Researcher: The target is a helix-turn-helix DNA binding domain protein: MAPTDDAPRHPSVQHTLELLSSSDELLAKYLAGVPFSGQEQVVRSVNYTAQEVAQHLSDGPELAAGLRKLLEARDCFERQAQIDADG

The starting nanobody is: QWQLVESGGGLVQAGGSLRLSCTASGFIFYIRAMGWYRQTAGNEREWVAFIFRSGRLVYADSVEGRFTISRDNAKNTVYLQMNSLKPEDTAVYYCAALGQNSWGGGEYMYWGQGTPVTVSS

This is the structural model for those sequences.
Amino acid sequence: MAPTDDAPRHPSVQHTLELLSSSDELLAKYLAGVPFSGQEQVVRSVNYTAQEVAQHLSDGPELAAGLRKLLEARDCFERQAQIDADG
Amino acid sequence: QWQLVESGGGLVQAGGSLRLSCTASGFIFYIRAMGWYRQTAGNEREWVAFIFRSGRLVYADSVEGRFTISRDNAKNTVYLQMNSLKPEDTAVYYCAALGQNSWGGGEYMYWGQGTPVTVSS
Repeated sequence: MAPTDDAPRHPSVQHTLELLSSSDELLAKYLAGVPFSGQEQVVRSVNYTAQEVAQHLSDGPELAAGLRKLLEARDCFERQAQIDADG
Repeated sequence: QWQLVESGGGLVQAGGSLRLSCTASGFIFYIRAMGWYRQTAGNEREWVAFIFRSGRLVYADSVEGRFTISRDNAKNTVYLQMNSLKPEDTAVYYCAALGQNSWGGGEYMYWGQGTPVTVSS
């Protein structure tokens, strides 16, 4: 599936989408074919959701707020994953 | 609309050097990293070296210390300087660009057409 050519988003949306994208470390694992941990899969799932939502919604205050809340949710899920790993 | 244009391959003696180039044209906003994979006959493509938009460099163990990746941001071009070449470096080298965008829900690879490199003993 080829990407559709889109202009950059409003900075408030763009900045949060960048935070909700894979880190260089995760991308390096992808390039090398290294399996993702369960915690890494949680992060990737939230990031995919943010990208999918942004594809279907116009820029505006509700989208910016929603993406910010997804970022906060991702932080919570990561903390829970750490709690689980610590036993 | 998307193109990765590779150049610089060819035949070289063991111990020699080659420099590969790859220029991205068209839609580039979502490209997070550019670099190379290589493929020998009958095998899967294997990762060689990438440079991230952040400037982070990553190399496969088999080439670290011999290959150097660099980028000219103004031209959306990456270079792979291959030194101290060995016969086992013989492969088709594919320029690749790694994107992350909303169209496919995550990581997406764009591939060049490949440039053959032969290192004779």

Modeller: All structures and binding outcomes here are computed, not measured.

Researcher: Is binding diminished by changing the binder's arginine 32 to phenylalanine, serine 102 to arginine and glycine 106 to histidine?

Modeller: No, it is predicted to be enhanced, and all three carry forward. Position 32 gives up the target's Ser21, Ser22, Asp24 and Leu27. Position 102 moves from target Gln51 and Gln55 to Asp6, and His106 lies against target Tyr48, which glycine only grazed. The binder shifts, bringing its Tyr30 and Ile31 onto target Glu18. No single mutation can take the credit.

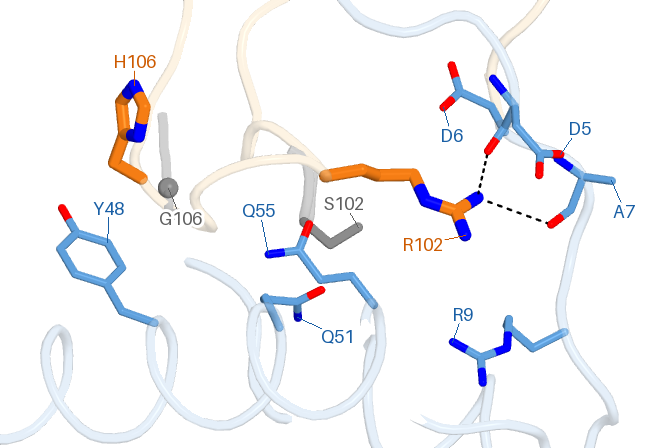
Serine 102 to arginine and glycine 106 to histidine, old side chains gray and new orange, with target Asp6, Tyr48, Gln51 and Gln55 in blue. Dashes in these pictures mark polar contacts in a single prediction; the description keeps to bonds found in a majority of the models.

Researcher: Binder glycine 104 to threonine: keep or toss?

Modeller: Keep; predicted binding improves. This CDR3 residue goes from brushing target Gln55 to brushing Tyr48, so contacts don't explain the gain. Threonine may make the loop less flexible.

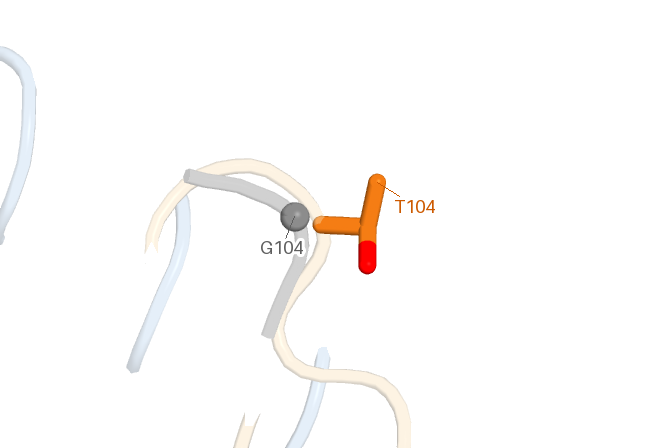
Glycine 104 to threonine, with no target residue close enough to draw.

Researcher: Does changing binder phenylalanine 32 to arginine and arginine 53 to serine improve or spoil binding?

Modeller: It spoils predicted binding badly. Phe32 has no stable contact to lose, but Arg53 in CDR2 hydrogen-bonds to target Ser21, which serine may be too short to reach. The mutant cannot be placed reliably, so its contacts are unknown.

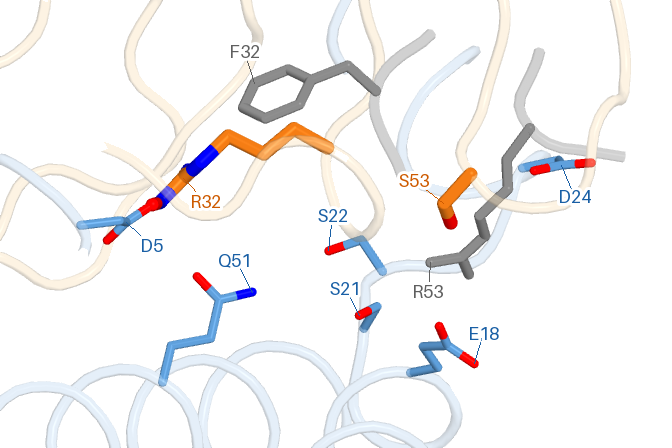
Arginine 53 to serine and phenylalanine 32 to arginine, with target Glu18, Ser21, Ser22 and Asp24.

Researcher: Is there an affinity gain from binder tyrosine 30 to proline, arginine 102 to histidine and glutamate 107 to proline?

Modeller: No, predicted affinity falls sharply, with no dependable binding arrangement. In the best design so far, binder Tyr30 hydrogen-bonds to target Glu18, while Arg102 and Glu107 form salt bridges with target Asp6 and Arg44, respectively. All three side chains go at once, and the prolines may also distort their loops.

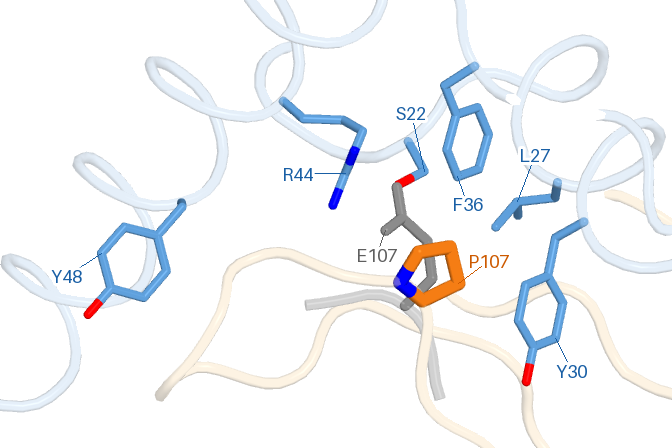
Glutamate 107 to proline, with target Ser22, Tyr30, Arg44 and Tyr48.

Researcher: Consider binder tryptophan 103 to arginine. Does it raise, lower or preserve binding?

Modeller: It roughly preserves predicted binding, and is not adopted here. Tryptophan rests against target Met1 and Gln55, whereas arginine finds no lasting partner, suggesting that packing is dispensable. Elsewhere, binder Glu107 gains target Leu27, and binder Arg53 loses its hydrogen bond to target Ser21.

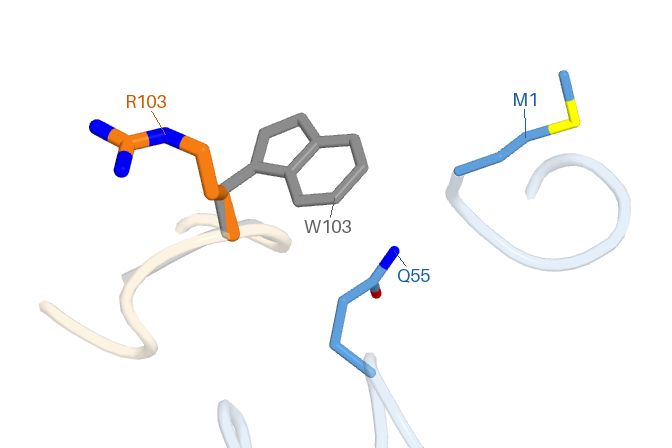
Tryptophan 103 to arginine, with target Met1 and Gln55.

Researcher: Pick the word for binding after binder isoleucine 28 to threonine and arginine 102 to leucine: stronger or weaker?

Modeller: Weaker, by a wide predicted margin. Ile28 in CDR1 lies along the target loop at Asp6, Ala7 and Pro8, which threonine fails to hold. Leucine cannot make Arg102's hydrogen bond to target Thr4 or salt bridge to Asp6, and only skims Gln55. Both mutations release the same loop, a plausible cause.

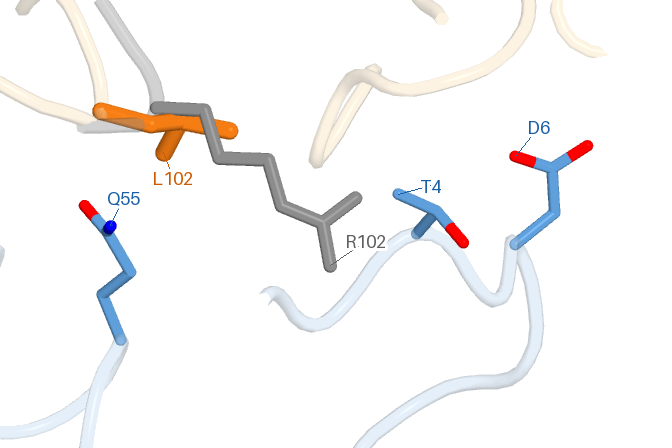
Arginine 102 to leucine, with target Thr4, Asp6 and Gln55.

Researcher: Is binding diminished with binder arginine 56 to tryptophan and tryptophan 103 to arginine?

Modeller: No, modelled binding is enhanced, and both carry forward. Arg56 in CDR2 hardly reaches the target, whereas tryptophan's broad ring settles against the target helix at Asp24 and Ala28. Arg103 again has no regular partner. Since that mutation alone makes little difference, Trp56 probably supplies the gain.

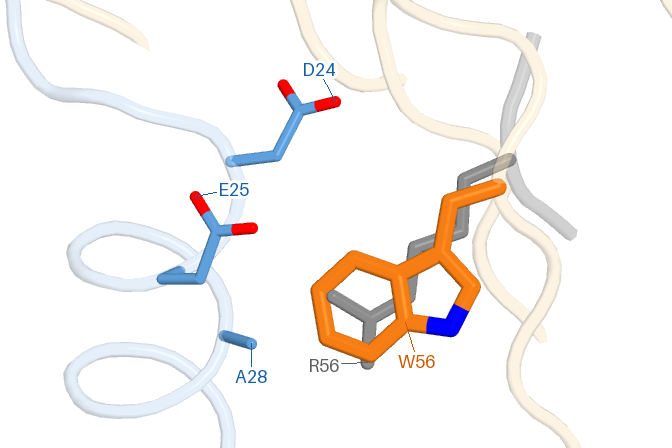
Arginine 56 to tryptophan, with target Asp24, Glu25 and Ala28.

Researcher: Binder glutamate 107 to glutamine: keep or toss?

Modeller: Toss; predicted binding worsens greatly. Glu107 forms a salt bridge with target Arg44, hydrogen-bonds to Ser22 and touches the target's Leu27 and Tyr30. Glutamine is similar in size but neutral, and the mutant has no trustworthy placement, so the negative charge appears crucial.

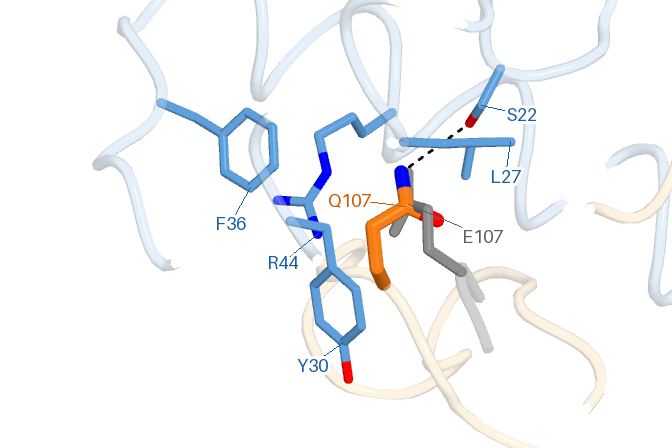
Glutamate 107 to glutamine, with target Ser22, Leu27, Tyr30 and Arg44.

Researcher: Do binder alanine 33 to isoleucine, glycine 105 to phenylalanine and histidine 106 to isoleucine improve or spoil binding?

Modeller: They are predicted to spoil it severely. The larger residues do add contacts: Ile33 with target Leu27, and Phe105 with target Gln14, Leu17, Glu18 and Ser21. But the binder shifts, position 106 trades target Tyr48 for Gln51, and binder Ile28 and Tyr30 lose target Pro8 and Glu18. The added bulk may displace more useful interactions.

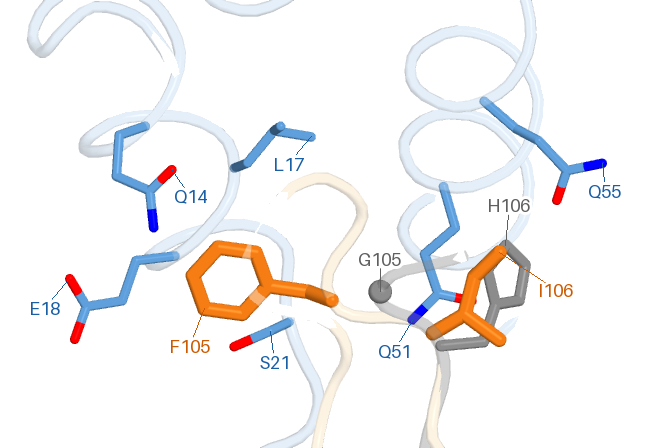
Glycine 105 to phenylalanine and histidine 106 to isoleucine, the old binder overlaid on the new pose, with target Gln14, Leu17, Glu18 and Gln51.

Researcher: Is binder histidine 106 to isoleucine alone a gain-of-affinity mutation?

Modeller: No, it reduces predicted affinity. Both residues contact target Tyr48, but binder Gln100 loses a hydrogen bond to target Ser22. Histidine's flat ring may suit the tyrosine, and support CDR3's shape, better than a branched chain.

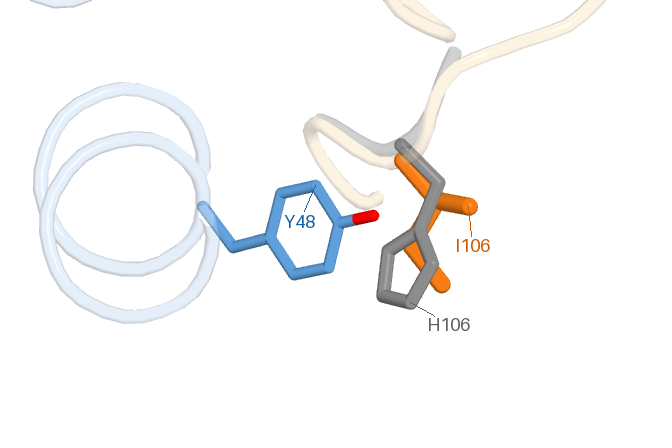
Histidine 106 to isoleucine, with target Tyr48.

Researcher: Consider binder phenylalanine 29 to serine. Does it raise, lower or preserve binding?

Modeller: It lowers computed binding steeply. Phe29 has no persistent target contact, and serine adds a hydrogen bond to target Asp6. Yet the binder moves, and despite some new contacts, its Ile28 and Ile31 leave target Pro8 and Glu18. Phe29 may brace CDR1 from within.

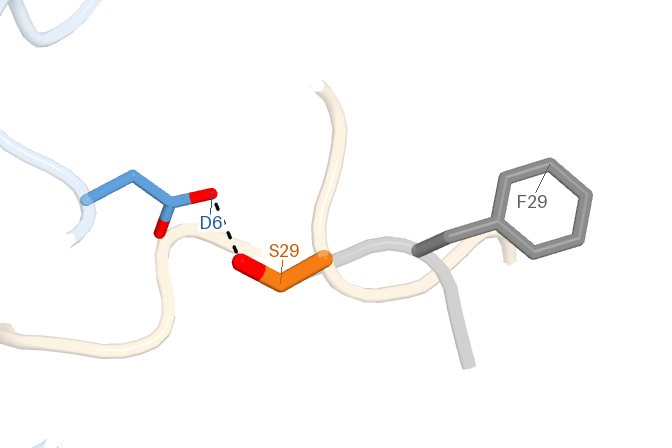
Phenylalanine 29 to serine, with target Asp6.

Researcher: Stronger or weaker with binder phenylalanine 32 to arginine and glycine 105 to phenylalanine?

Modeller: Much weaker, as modelled. Neither position holds the target firmly before or after. The binder shifts, however, costing Gln100 its packing with target Ser21 and a hydrogen bond to Ser22, and Arg102 its backbone bond to target Gln55. The harm seems indirect.

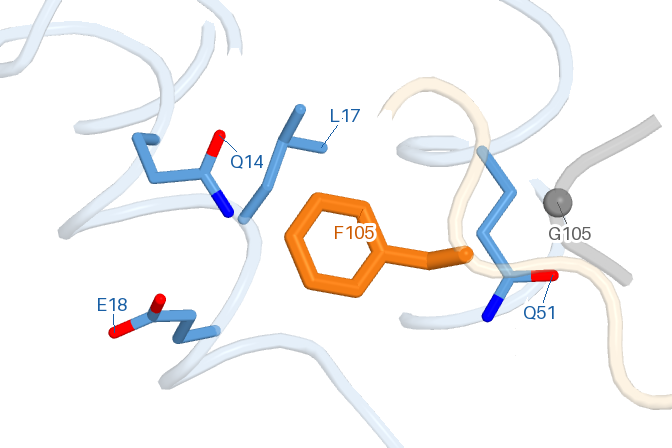
Glycine 105 to phenylalanine, the old binder overlaid on the new pose, with target Gln14, Leu17, Glu18 and Gln51.

Researcher: Do binder phenylalanine 52 to leucine, arginine 53 to serine and glycine 105 to phenylalanine improve or spoil binding?

Modeller: They spoil predicted binding badly, leaving no credible arrangement to inspect. In the best design so far, Phe52 covers target Asp24, Leu27 and Ala28, and Arg53 now forms a salt bridge with target Glu18. Shrinking both could undermine CDR2, though Phe105 may contribute.

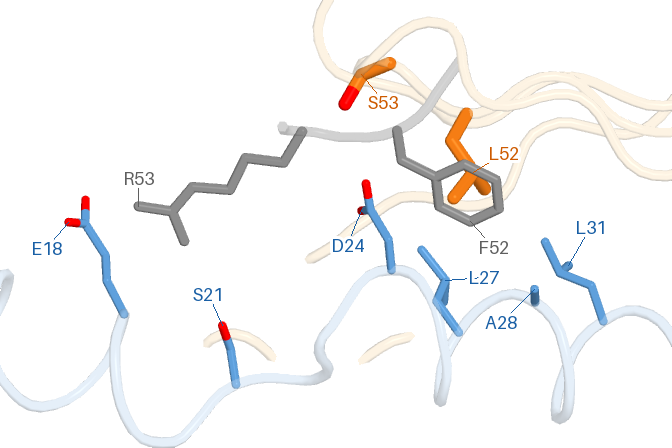
Phenylalanine 52 to leucine and arginine 53 to serine, with target Glu18, Asp24, Leu27 and Ala28.

Researcher: Does binder tyrosine 30 to arginine with phenylalanine 52 to leucine gain affinity?

Modeller: No, expected affinity drops. Arg30 replaces tyrosine's hydrogen bond and packing at target Glu18 with a salt bridge. Leu52 keeps target Asp24 and Ala28 but loses Leu27, and binder Tyr37 leaves target Leu31. New contacts from binder Arg53 apparently don't make up for the lost aromatic packing.

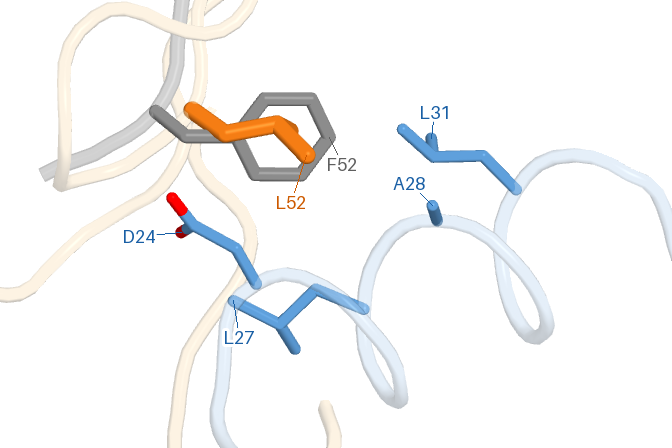
Phenylalanine 52 to leucine, with target Asp24, Leu27, Ala28 and Leu31.

Researcher: Consider just binder phenylalanine 52 to leucine and arginine 53 to serine. Is binding raised, lowered or preserved?

Modeller: Greatly lowered in the prediction, again without a reliable placement. This pair is therefore damaging even with binder Gly105 intact, perhaps because it removes both the ring against target Leu27 and the charge facing Glu18.

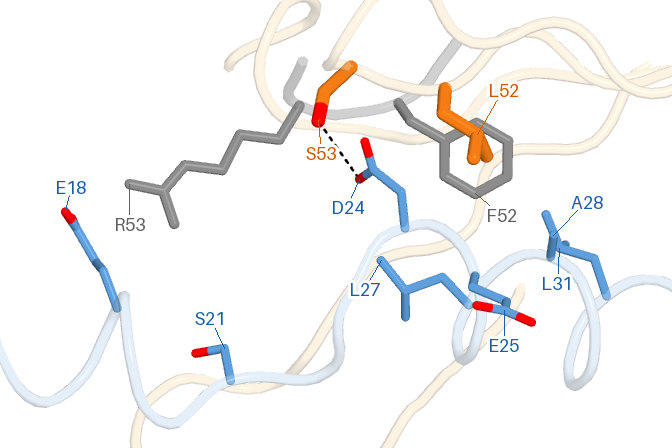
Phenylalanine 52 to leucine and arginine 53 to serine, with target Glu18, Ser21, Asp24 and Leu27.

Researcher: Stronger or weaker with binder phenylalanine 32 to arginine, phenylalanine 52 to leucine and histidine 106 to isoleucine?

Modeller: Far weaker, by prediction, and the binder sits differently. Arg32 regains target Ser22, Leu27 and the Asp24 salt bridge, but Leu52 loses target Ala28, and Ile106 leaves target Tyr48 for Gln51 and Gln55. A recovered salt bridge evidently doesn't ensure a better interface.

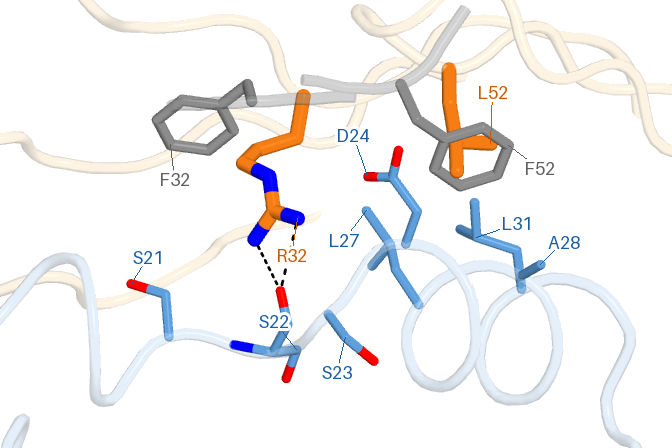
Phenylalanine 52 to leucine and phenylalanine 32 to arginine, with target Ser22, Asp24, Leu27 and Ala28.

Researcher: Is binding diminished with binder phenylalanine 52 to leucine and glycine 105 to phenylalanine?

Modeller: Yes, predicted binding is heavily diminished. Phe105 reaches target Gln14, Leu17 and Glu18, unlike glycine, but the binder shifts and Leu52 retains only target Asp24. Binder Tyr37 loses target Leu31, and Gln100 loses target Ser21 and the Ser22 backbone. New packing again seems to come at the expense of established contacts.

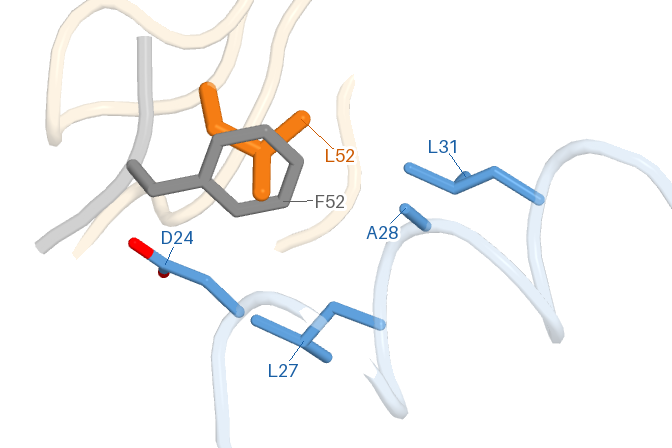
Phenylalanine 52 to leucine, with target Asp24, Leu27, Ala28 and Leu31.

Researcher: Which design is best overall?

Modeller: The one combining arginine 32 to phenylalanine, arginine 56 to tryptophan, serine 102 to arginine, tryptophan 103 to arginine, glycine 104 to threonine and glycine 106 to histidine. Its predicted binding is far better than the starting nanobody's, with moderate confidence in the interface. Its sequence is: QWQLVESGGGLVQAGGSLRLSCTASGFIFYIFAMGWYRQTAGNEREWVAFIFRSGWLVYADSVEGRFTISRDNAKNTVYLQMNSLKPEDTAVYYCAALGQNRRTGHEYMYWGQGTPVTVSS

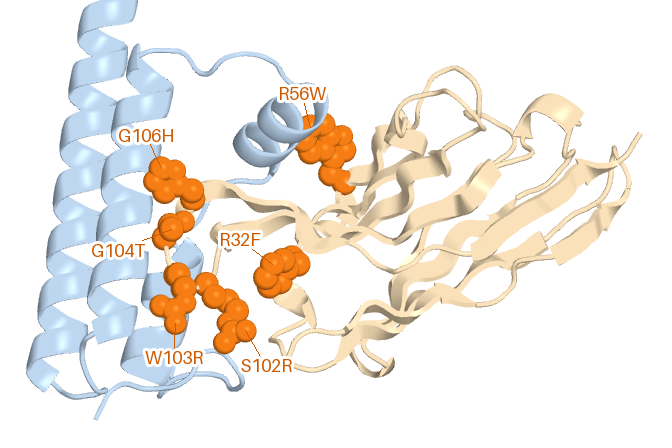
The final complex, target pale blue and binder pale orange, with side chains that differ from the start as orange spheres.

Researcher: What does this target want from a binder?

Modeller: The predictions favor hydrophobic, largely aromatic cover over the target's Leu27, Ala28, Tyr30 and Leu31, supplied by binder Tyr37, Trp47, Phe50, Phe52, Trp56 and Leu98. Beside it, they favor a negative charge at binder 107 facing target Arg44, and histidine at 106 against target Tyr48. Polar partners complete the modelled interface: binder Tyr30 and Arg53 for target Glu18, Ser54 for target Asp24, and Gln100 for target Ser22. Binder Ile28 and Arg102 hold the target's acidic N-terminal loop by packing and charge.

They also favor binder Phe29 and Thr104, despite little direct contact. They argue against neutralizing Glu107, shrinking Phe29 to serine or placing isoleucine at 106. Mutants with Leu52, Ser53, Phe105 or a restored Arg32 all fare worse too, though those mutations appear only in combinations, so their individual costs remain uncertain.